# Fitting a minibinder to a bacterial Rhs protein

A phenylalanine sits in a loop of the bacterial type IV secretion protein Rhs, just ahead of a helix lined with polar and charged side chains. That loop and helix form the core of the site explored here with a 64-residue minibinder.

The target sequence: MKGGGNLSKPTISDPKLQNIVNDLYKGVANPNRIGTGTTADAIRNELLTGQSTSGRFHITKGQEYSRALEKWLNKIPNASYQDRLAAQSLLDDLKNALGVK

The starting binder: DEDDDDDFDFGSGGRRKIFRRVNRFMEKLFELAARVPDKEERRIFIKLIASFTDEFFDLIEEDD

The predicted pose of the binder on its target:
């Protein structure tokens, strides 16, 4: 884990959820990113500074992916407890970064 | 960061195309807002644009 990001990348069993998580953590390996390199951390930087992260704003991606996580949680109620906990935690982290309830 | 504009697709191409057009439009607004030199004014514009985008997505998804 690099920097002071809020959530480490979880281990996921469900392949659809894994894809969502992979997209949200694409930047974790980049040592030059602010925070842990997650989408949520990029959003926090953008709202704090008014500046883009690595040439792009990630706010819209966060809004789309939070909706994707909500849909996944509603569509797969029988997913493992660990997957559902991870999805809910990431959803909460994105909502926190976006400043929504 | 890498090019990561792949949308998580929940439906047919029509709804995905609308989301993509909205994202592209809002990116241009964010880029304009980022040119505001005063940090506090810039942050206000960024938050306002984010709120509009959020409302657009809610309206589009309401028909699901």
């Amino acid at each position: 884990m690099k920097g002071g990001g809020n959530l480490s990348k979880p281990t996921i069993s469900d392949p659809k959820l894994q894809n969502i998580v992979n997209d949200l953590y694409k930047g974790v390996a980049n040592p030059n990113r602010i925070g842990t390199g997650t989408t949520a951390d990029a959003i926090r930087n953008e709202l704090l500074t008014g500046q883009s992260t690595s040439g792009r704003f990630h706010i819209t991606k966060g809004q789309e992916y939070s909706r994707a996580l909500e849909k996944w949680l509603n569509k797969i109620p029988n997913a493992s407890y660990q997957d559902r906990l991870a999805a809910q935690s990431l959803l909460d982290d994105l909502k926190n970064a976006l400043g929504v309830k | 960061d890498e090019d990561d504009d792949d949308d998580f697709d929940f439906g047919s191409g029509g709804r995905r195309k609308i989301f993509r057009r909205v994202n592209r439009f809002m990116e241009k607004l964010f880029e304009l807002a980022a040119r505001v030199p005063d940090k506090e004014e810039r942050r206000i514009f960024i938050k306002l644009i984010a709120s509009f985008t959020d409302e657009f997505f809610d309206l589009i998804e309401e028909d699901d």

The binder has an acidic leading loop followed by two helices. Each round makes a substitution in the parent, the best design so far. Every structure and every effect on binding described here comes from computation, with no experiment behind it.

## 1. What does threonine do at the binder's tip?

Asp1→Thr is predicted to be harmless, and the parent stays. The aspartate only grazes the target's Ser54, and the threonine finds no lasting partner, so there seems little to lose here.

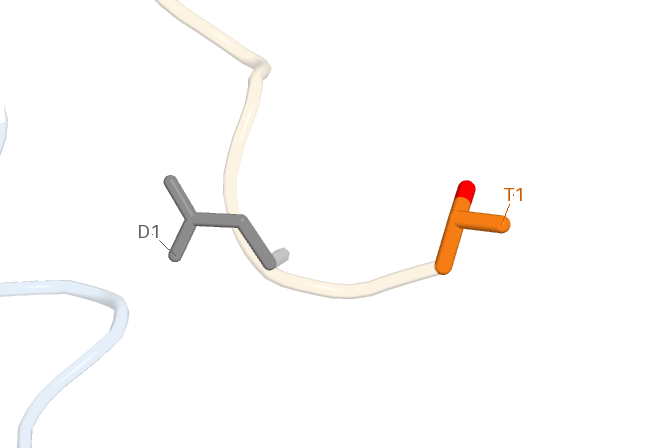
Asp1→Thr with no target residue near enough to draw; close-ups show the old side chain in gray, the new in orange and target residues in blue. Dashes in these pictures mark polar contacts in a single prediction; only those that persist from model to model count as bonds in the text.

## 2. How does a hydroxyl affect the ring at position 8?

With Phe8→Tyr, the modelled interface is essentially unchanged, and the parent is retained. In the binder's loop, phenylalanine rests against the target's Ile20, whereas tyrosine merely brushes the target's Tyr65. That particular hydrophobic contact appears dispensable.

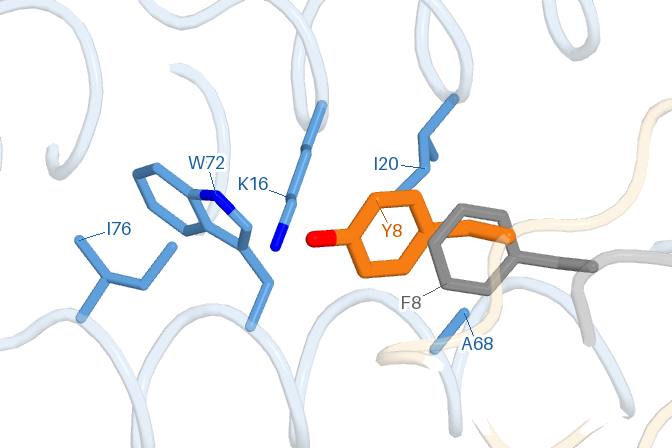
Phe8→Tyr beside target residues including Lys16, Ile20 and Ala68.

## 3. What happens with isoleucine at position 54?

Asp54→Ile is predicted to be very harmful and is discarded. On the binder's second helix, the aspartate makes a salt bridge and a backbone hydrogen bond with the target's Arg67. The variant has no reliable bound arrangement to inspect, but isoleucine cannot pair with a positive charge, which is a likely cause.

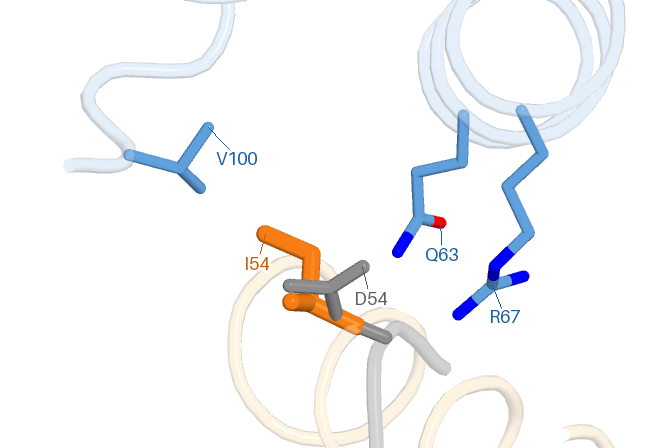
Asp54→Ile with the target's Gln63, Arg67 and Val100.

## 4. How does aspartate fare at position 57?

The modelled interface deteriorates sharply with Phe57→Asp, so the parent stands. This ring on the binder's second helix lies across the target's Thr60, Gln63, Glu64 and Arg67. With aspartate, the binder cannot be placed with confidence. A short acid probably gives up the packing while bringing negative charge close to Glu64.

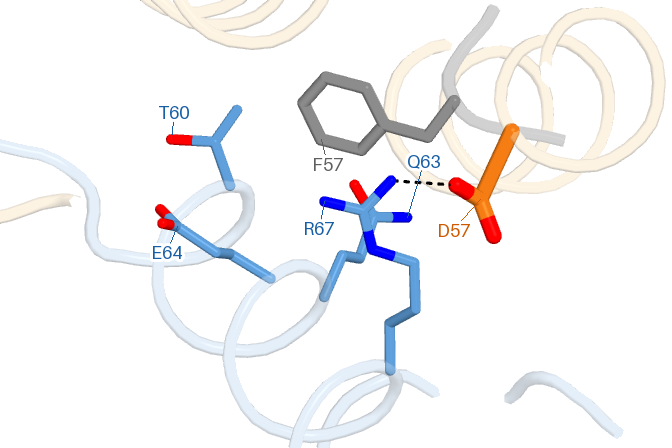
Phe57→Asp facing the target's Thr60, Gln63, Glu64 and Arg67.

## 5. What follows when alanine 50 becomes arginine?

The predicted effect of Ala50→Arg is strongly negative, and it is dropped. The alanine sits where the binder's second helix comes close enough for a backbone hydrogen bond with the target's Gln63. No dependable complex emerges for arginine, whose long side chain may simply not fit.

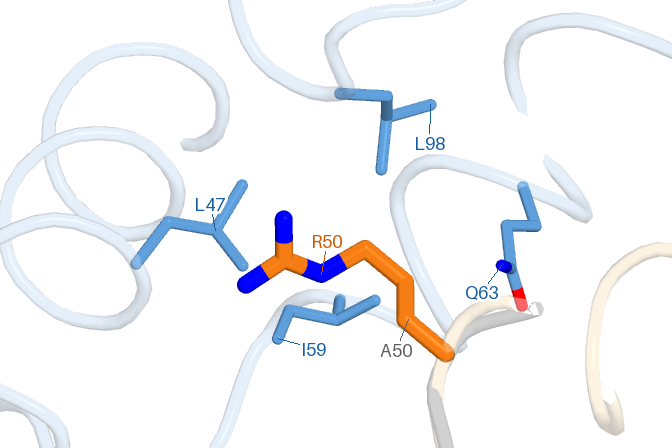
Ala50→Arg overlaid on the parent's pose, near the target's Leu47, Ile59, Gln63 and Leu98.

## 6. What does removing a methyl group at position 53 do?

Thr53→Ser is predicted to bind better and becomes the parent. Threonine, on the binder's second helix, presses against the target's Thr60 and Gln63, while serine forms a hydrogen bond to Gln63. Without the methyl group, the hydroxyl may be freer to turn toward its partner.

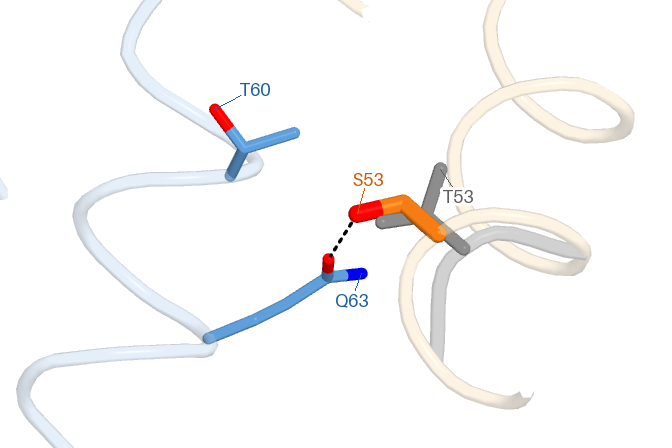
Thr53→Ser next to the target's Thr60 and Gln63.

## 7. How does a charge at position 30 play out?

Phe30→Glu is predicted to bind far worse and is set aside. From the binder's first helix, Phe30 nestles against the target's Ile59 and its loop phenylalanine, Phe57. The variant's placement is uncertain, plausibly because a carboxylate is costly to bury against such nonpolar side chains.

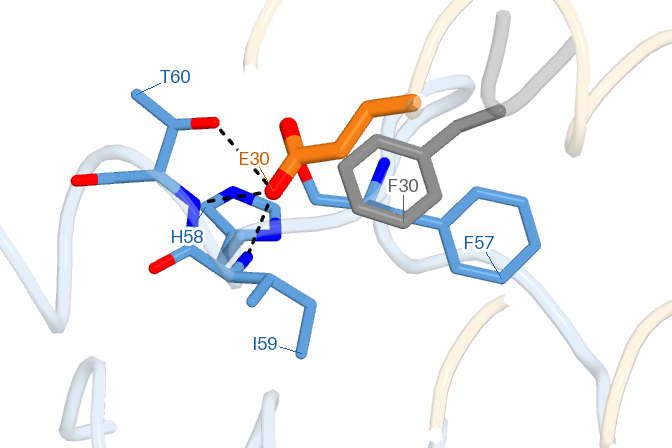
Phe30→Glu with the target's Phe57, His58, Ile59 and Thr60.

## 8. What does tryptophan do in the leading loop?

Asp6→Trp has a neutral predicted effect and is not adopted. The binder's aspartate lies near the like-charged Asp23 of the target, and tryptophan instead leans on the target's Lys61 and Tyr65. Swapping repulsion for packing sounds attractive, so the contacts alone do not explain the flat result.

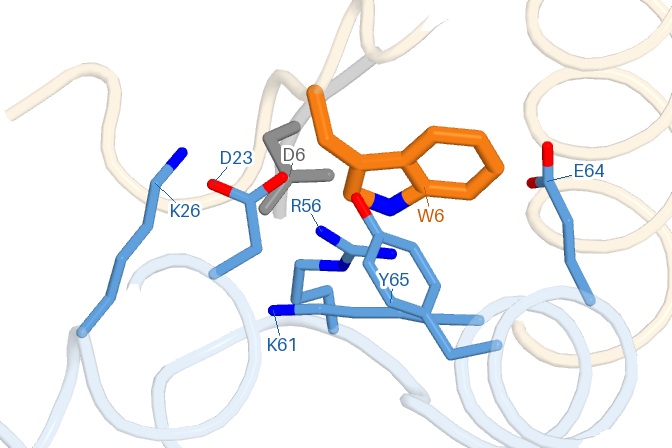
Asp6→Trp among target residues including Asp23, Lys61 and Tyr65.

## 9. How does arginine compare with asparagine at position 23?

The modelled interface improves with Asn23→Arg, which is carried forward. Asparagine, on the binder's first helix, touches the target's Thr60 and hydrogen-bonds to Glu64. Arginine forms a salt bridge with Glu64 and lies along Thr60, Lys61 and Glu64. The charge pairing and longer reach seem to outweigh its closeness to the target's positive Arg56.

Elsewhere, the binder's Phe8 gains contact with the target's Lys16, and the binder's Phe19 loses contact with Glu64.

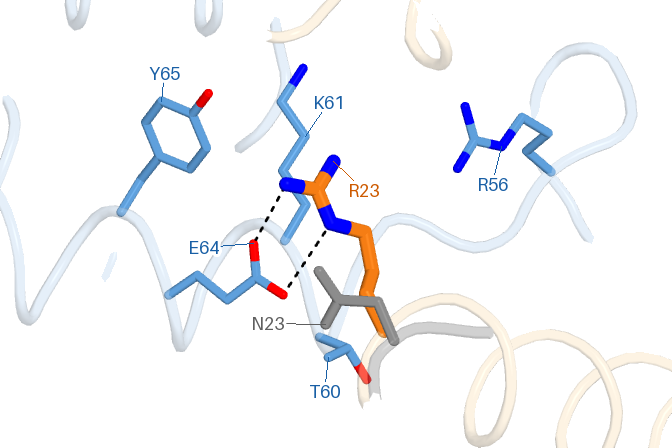
Asn23→Arg with target residues including Arg56, Thr60, Lys61 and Glu64.

## 10. What does glutamine do at position 53?

Ser53→Gln is predicted to be severely harmful, leaving serine in place. In the current parent, that serine hydrogen-bonds to both Thr60 and Gln63 of the target. Glutamine can make hydrogen bonds too, yet it yields no trustworthy complex, suggesting that it is too long for the space.

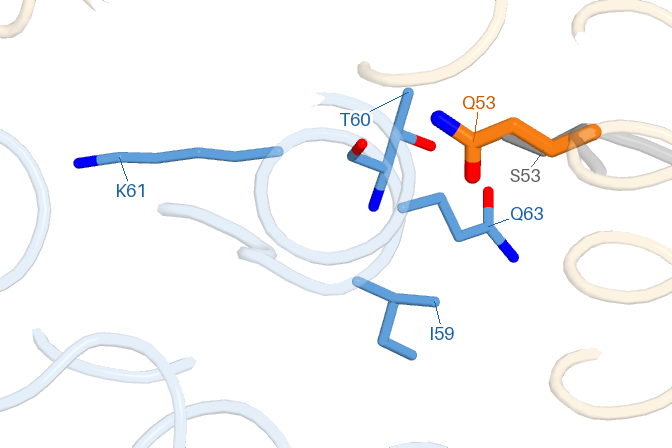
Ser53→Gln overlaid on the parent's pose, with the target's Ile59, Thr60, Lys61 and Gln63.

## 11. How does lysine fare at position 57?

Phe57→Lys is predicted to bind about as well as the parent, which is kept. Lysine gives up the ring's contacts with the target's Thr60, Gln63 and Arg67, but lies against Glu64 and forms a salt bridge with it. The binder's Asp7 and Phe8 also gain backbone hydrogen bonds with the target's Asp23. These gains may offset the lost packing, and the contrast with aspartate suggests that the sign of the charge matters.

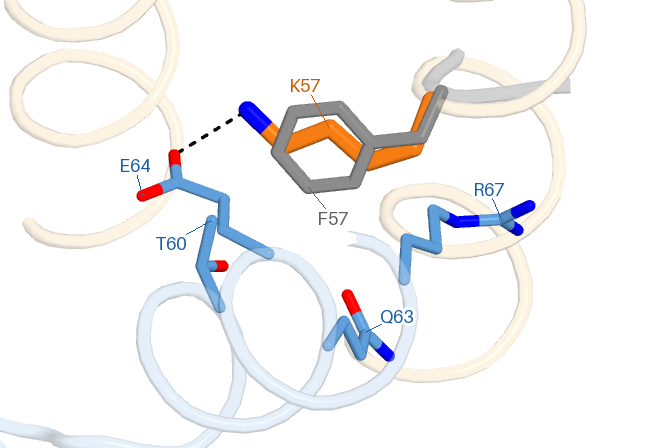
Phe57→Lys facing the target's Thr60, Gln63, Glu64 and Arg67.

## 12. And leucine at the same position?

The predicted effect of Phe57→Leu is positive, making this the new parent. Leucine preserves contact with the target's Gln63, Glu64 and Arg67, though not Thr60. A shorter contact list does not explain a gain, but a compact hydrophobic group may settle among these long side chains more easily than a rigid ring.

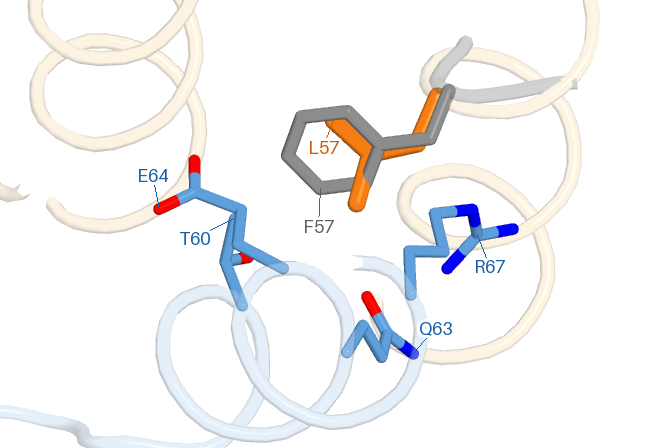
Phe57→Leu against the target's Thr60, Gln63, Glu64 and Arg67.

## 13. What does tyrosine make of that spot?

With Leu57→Tyr the modelled interface deteriorates, so leucine stays. Tyrosine reaches the target's Thr60, keeps Glu64 and Arg67, and hydrogen-bonds to Glu64, but it leaves Gln63. The binder's Arg23 also stops packing against Glu64, while its Arg24 is no longer close to the target's Arg56. The ring may disturb the fit around Glu64 by more than its hydrogen bond repays.

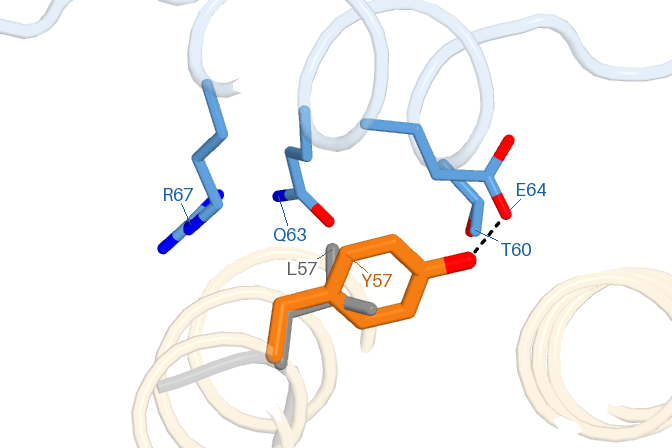
Leu57→Tyr with the target's Thr60, Gln63, Glu64 and Arg67.

## 14. Does the length of the acid at position 61 matter?

Glu61→Asp is predicted to be harmless, without displacing the parent. Near the end of the binder's second helix, glutamate rests on the target's Arg67 and pairs with Lys71. Aspartate retains both interactions and adds a salt bridge to Arg67, to no evident benefit.

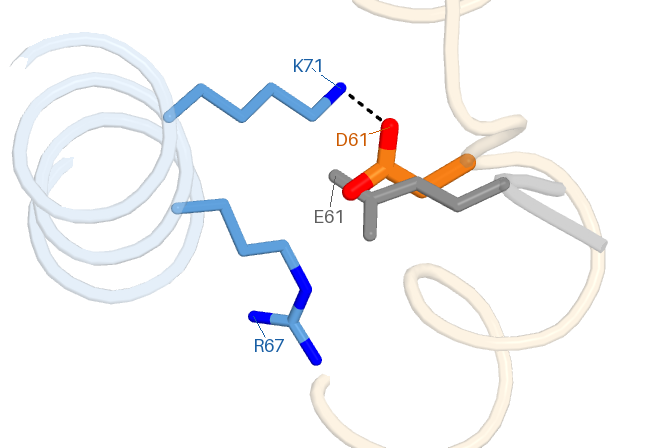
Glu61→Asp beside the target's Arg67 and Lys71.

## 15. What does reversing the charge at position 3 do?

The modelled interface holds steady with Asp3→Lys, and the parent carries on. Both side chains only skim the target's Lys26 from the binder's loop, probably too loosely for their charge to count.

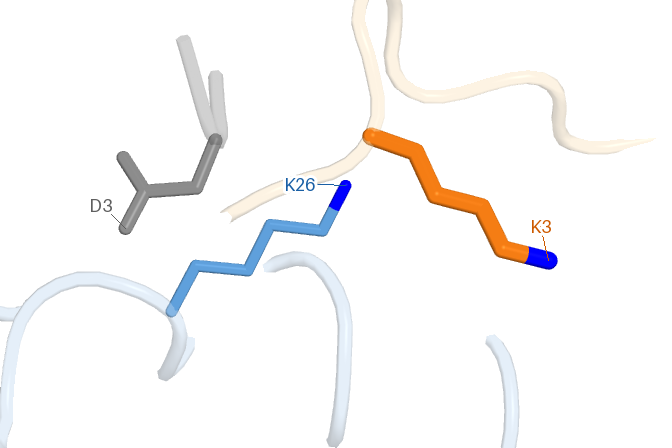
Asp3→Lys near the target's Lys26, with the old binder overlaid on the new pose.

## 16. How does asparagine compare with serine at position 53?

Ser53→Asn is predicted to bind worse and is not kept. Asparagine retains the hydrogen bond to the target's Gln63 but loses the one to Thr60. The binder's Arg23 comes away from the target's Thr60 and Lys61, and its Arg24 from Arg56, while its Arg43 picks up the target's Thr49. The bulkier amide seems to nudge the binder out of position, consistent with serine outperforming threonine and glutamine.

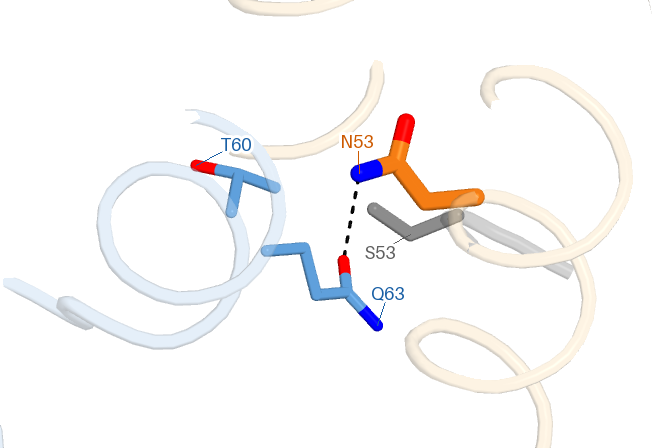
Ser53→Asn next to the target's Thr60 and Gln63.

## 17. What about a longer acid at position 3?

Asp3→Glu makes no appreciable predicted difference, so the parent is unchanged. The binder's faint touch on the target's Lys26 disappears, with nothing steady replacing it. As with lysine, the position appears to contribute little.

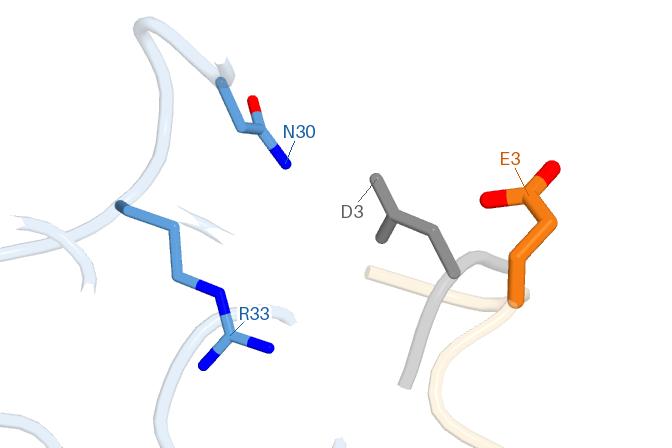
Asp3→Glu with the target's Asn30 and Arg33.

## 18. What happens with isoleucine at position 61?

Glu61→Ile is predicted to be harmless as well, and the parent remains. The binder loses its salt bridge to the target's Lys71, and isoleucine scarcely reaches Arg67. Charge pairs at the edge of an interface compete with water, which may be why this substitution costs so much less than Asp54→Ile.

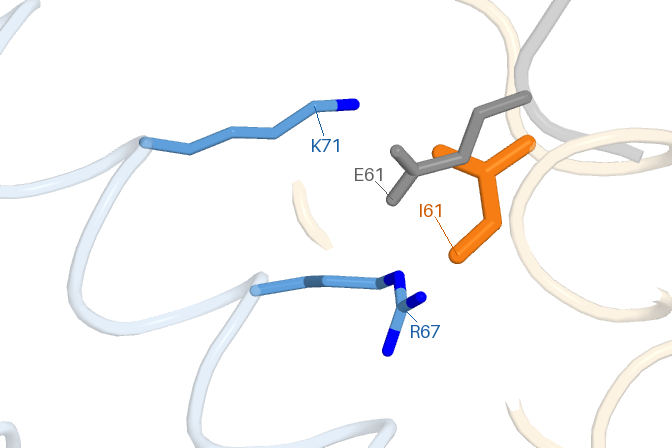
Glu61→Ile beside the target's Arg67 and Lys71.

## The resulting design

The best design overall combines Thr53→Ser, Asn23→Arg and Phe57→Leu. It is predicted to bind far better than the starting binder, with a confidently modelled interface.

Its sequence: DEDDDDDFDFGSGGRRKIFRRVRRFMEKLFELAARVPDKEERRIFIKLIASFSDEFLDLIEEDD

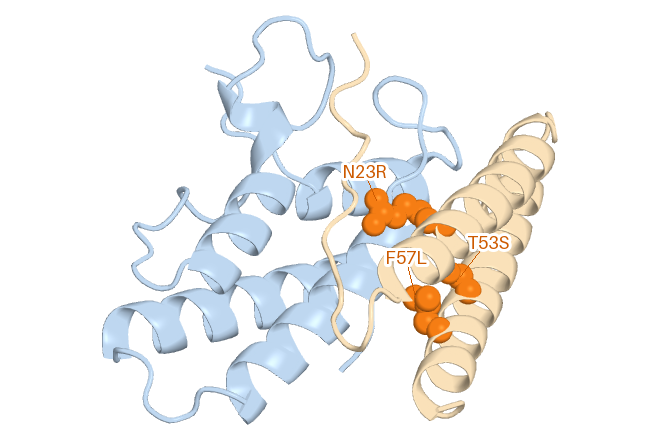
The final complex, with the target in pale blue, the binder in pale orange and side chains that differ from the start as orange spheres.

## What this target wants from a binder

The predictions favor a close fit along the target helix running through Thr60, Gln63, Glu64 and Arg67. Facing it, the binder does best with a small residue at 50, serine's compact hydroxyl at 53, an acid at 54 for Arg67, and leucine's modest hydrophobic bulk at 57. From the binder's first helix, they favor arginine at 23 to pair with the target's Glu64, and a hydrophobic ring at 30 to cover the target's Phe57 and Ile59.

The modelled complex also has the binder's Glu27 paired with the target's Arg56, its Asp58 with Arg67, and its Arg42 and Arg43 hydrogen-bonded to the target backbone from Leu47 to Gly50. No round tests these. Binder positions 1, 3, 6, 8 and 61 tolerate the substitutions tried without offering a predicted gain.

The predictions argue against crowding binder positions 50 and 53, replacing the acid at 54 with a hydrophobe, putting an acid at 30 or 57, or trading the leucine at 57 for an aromatic ring.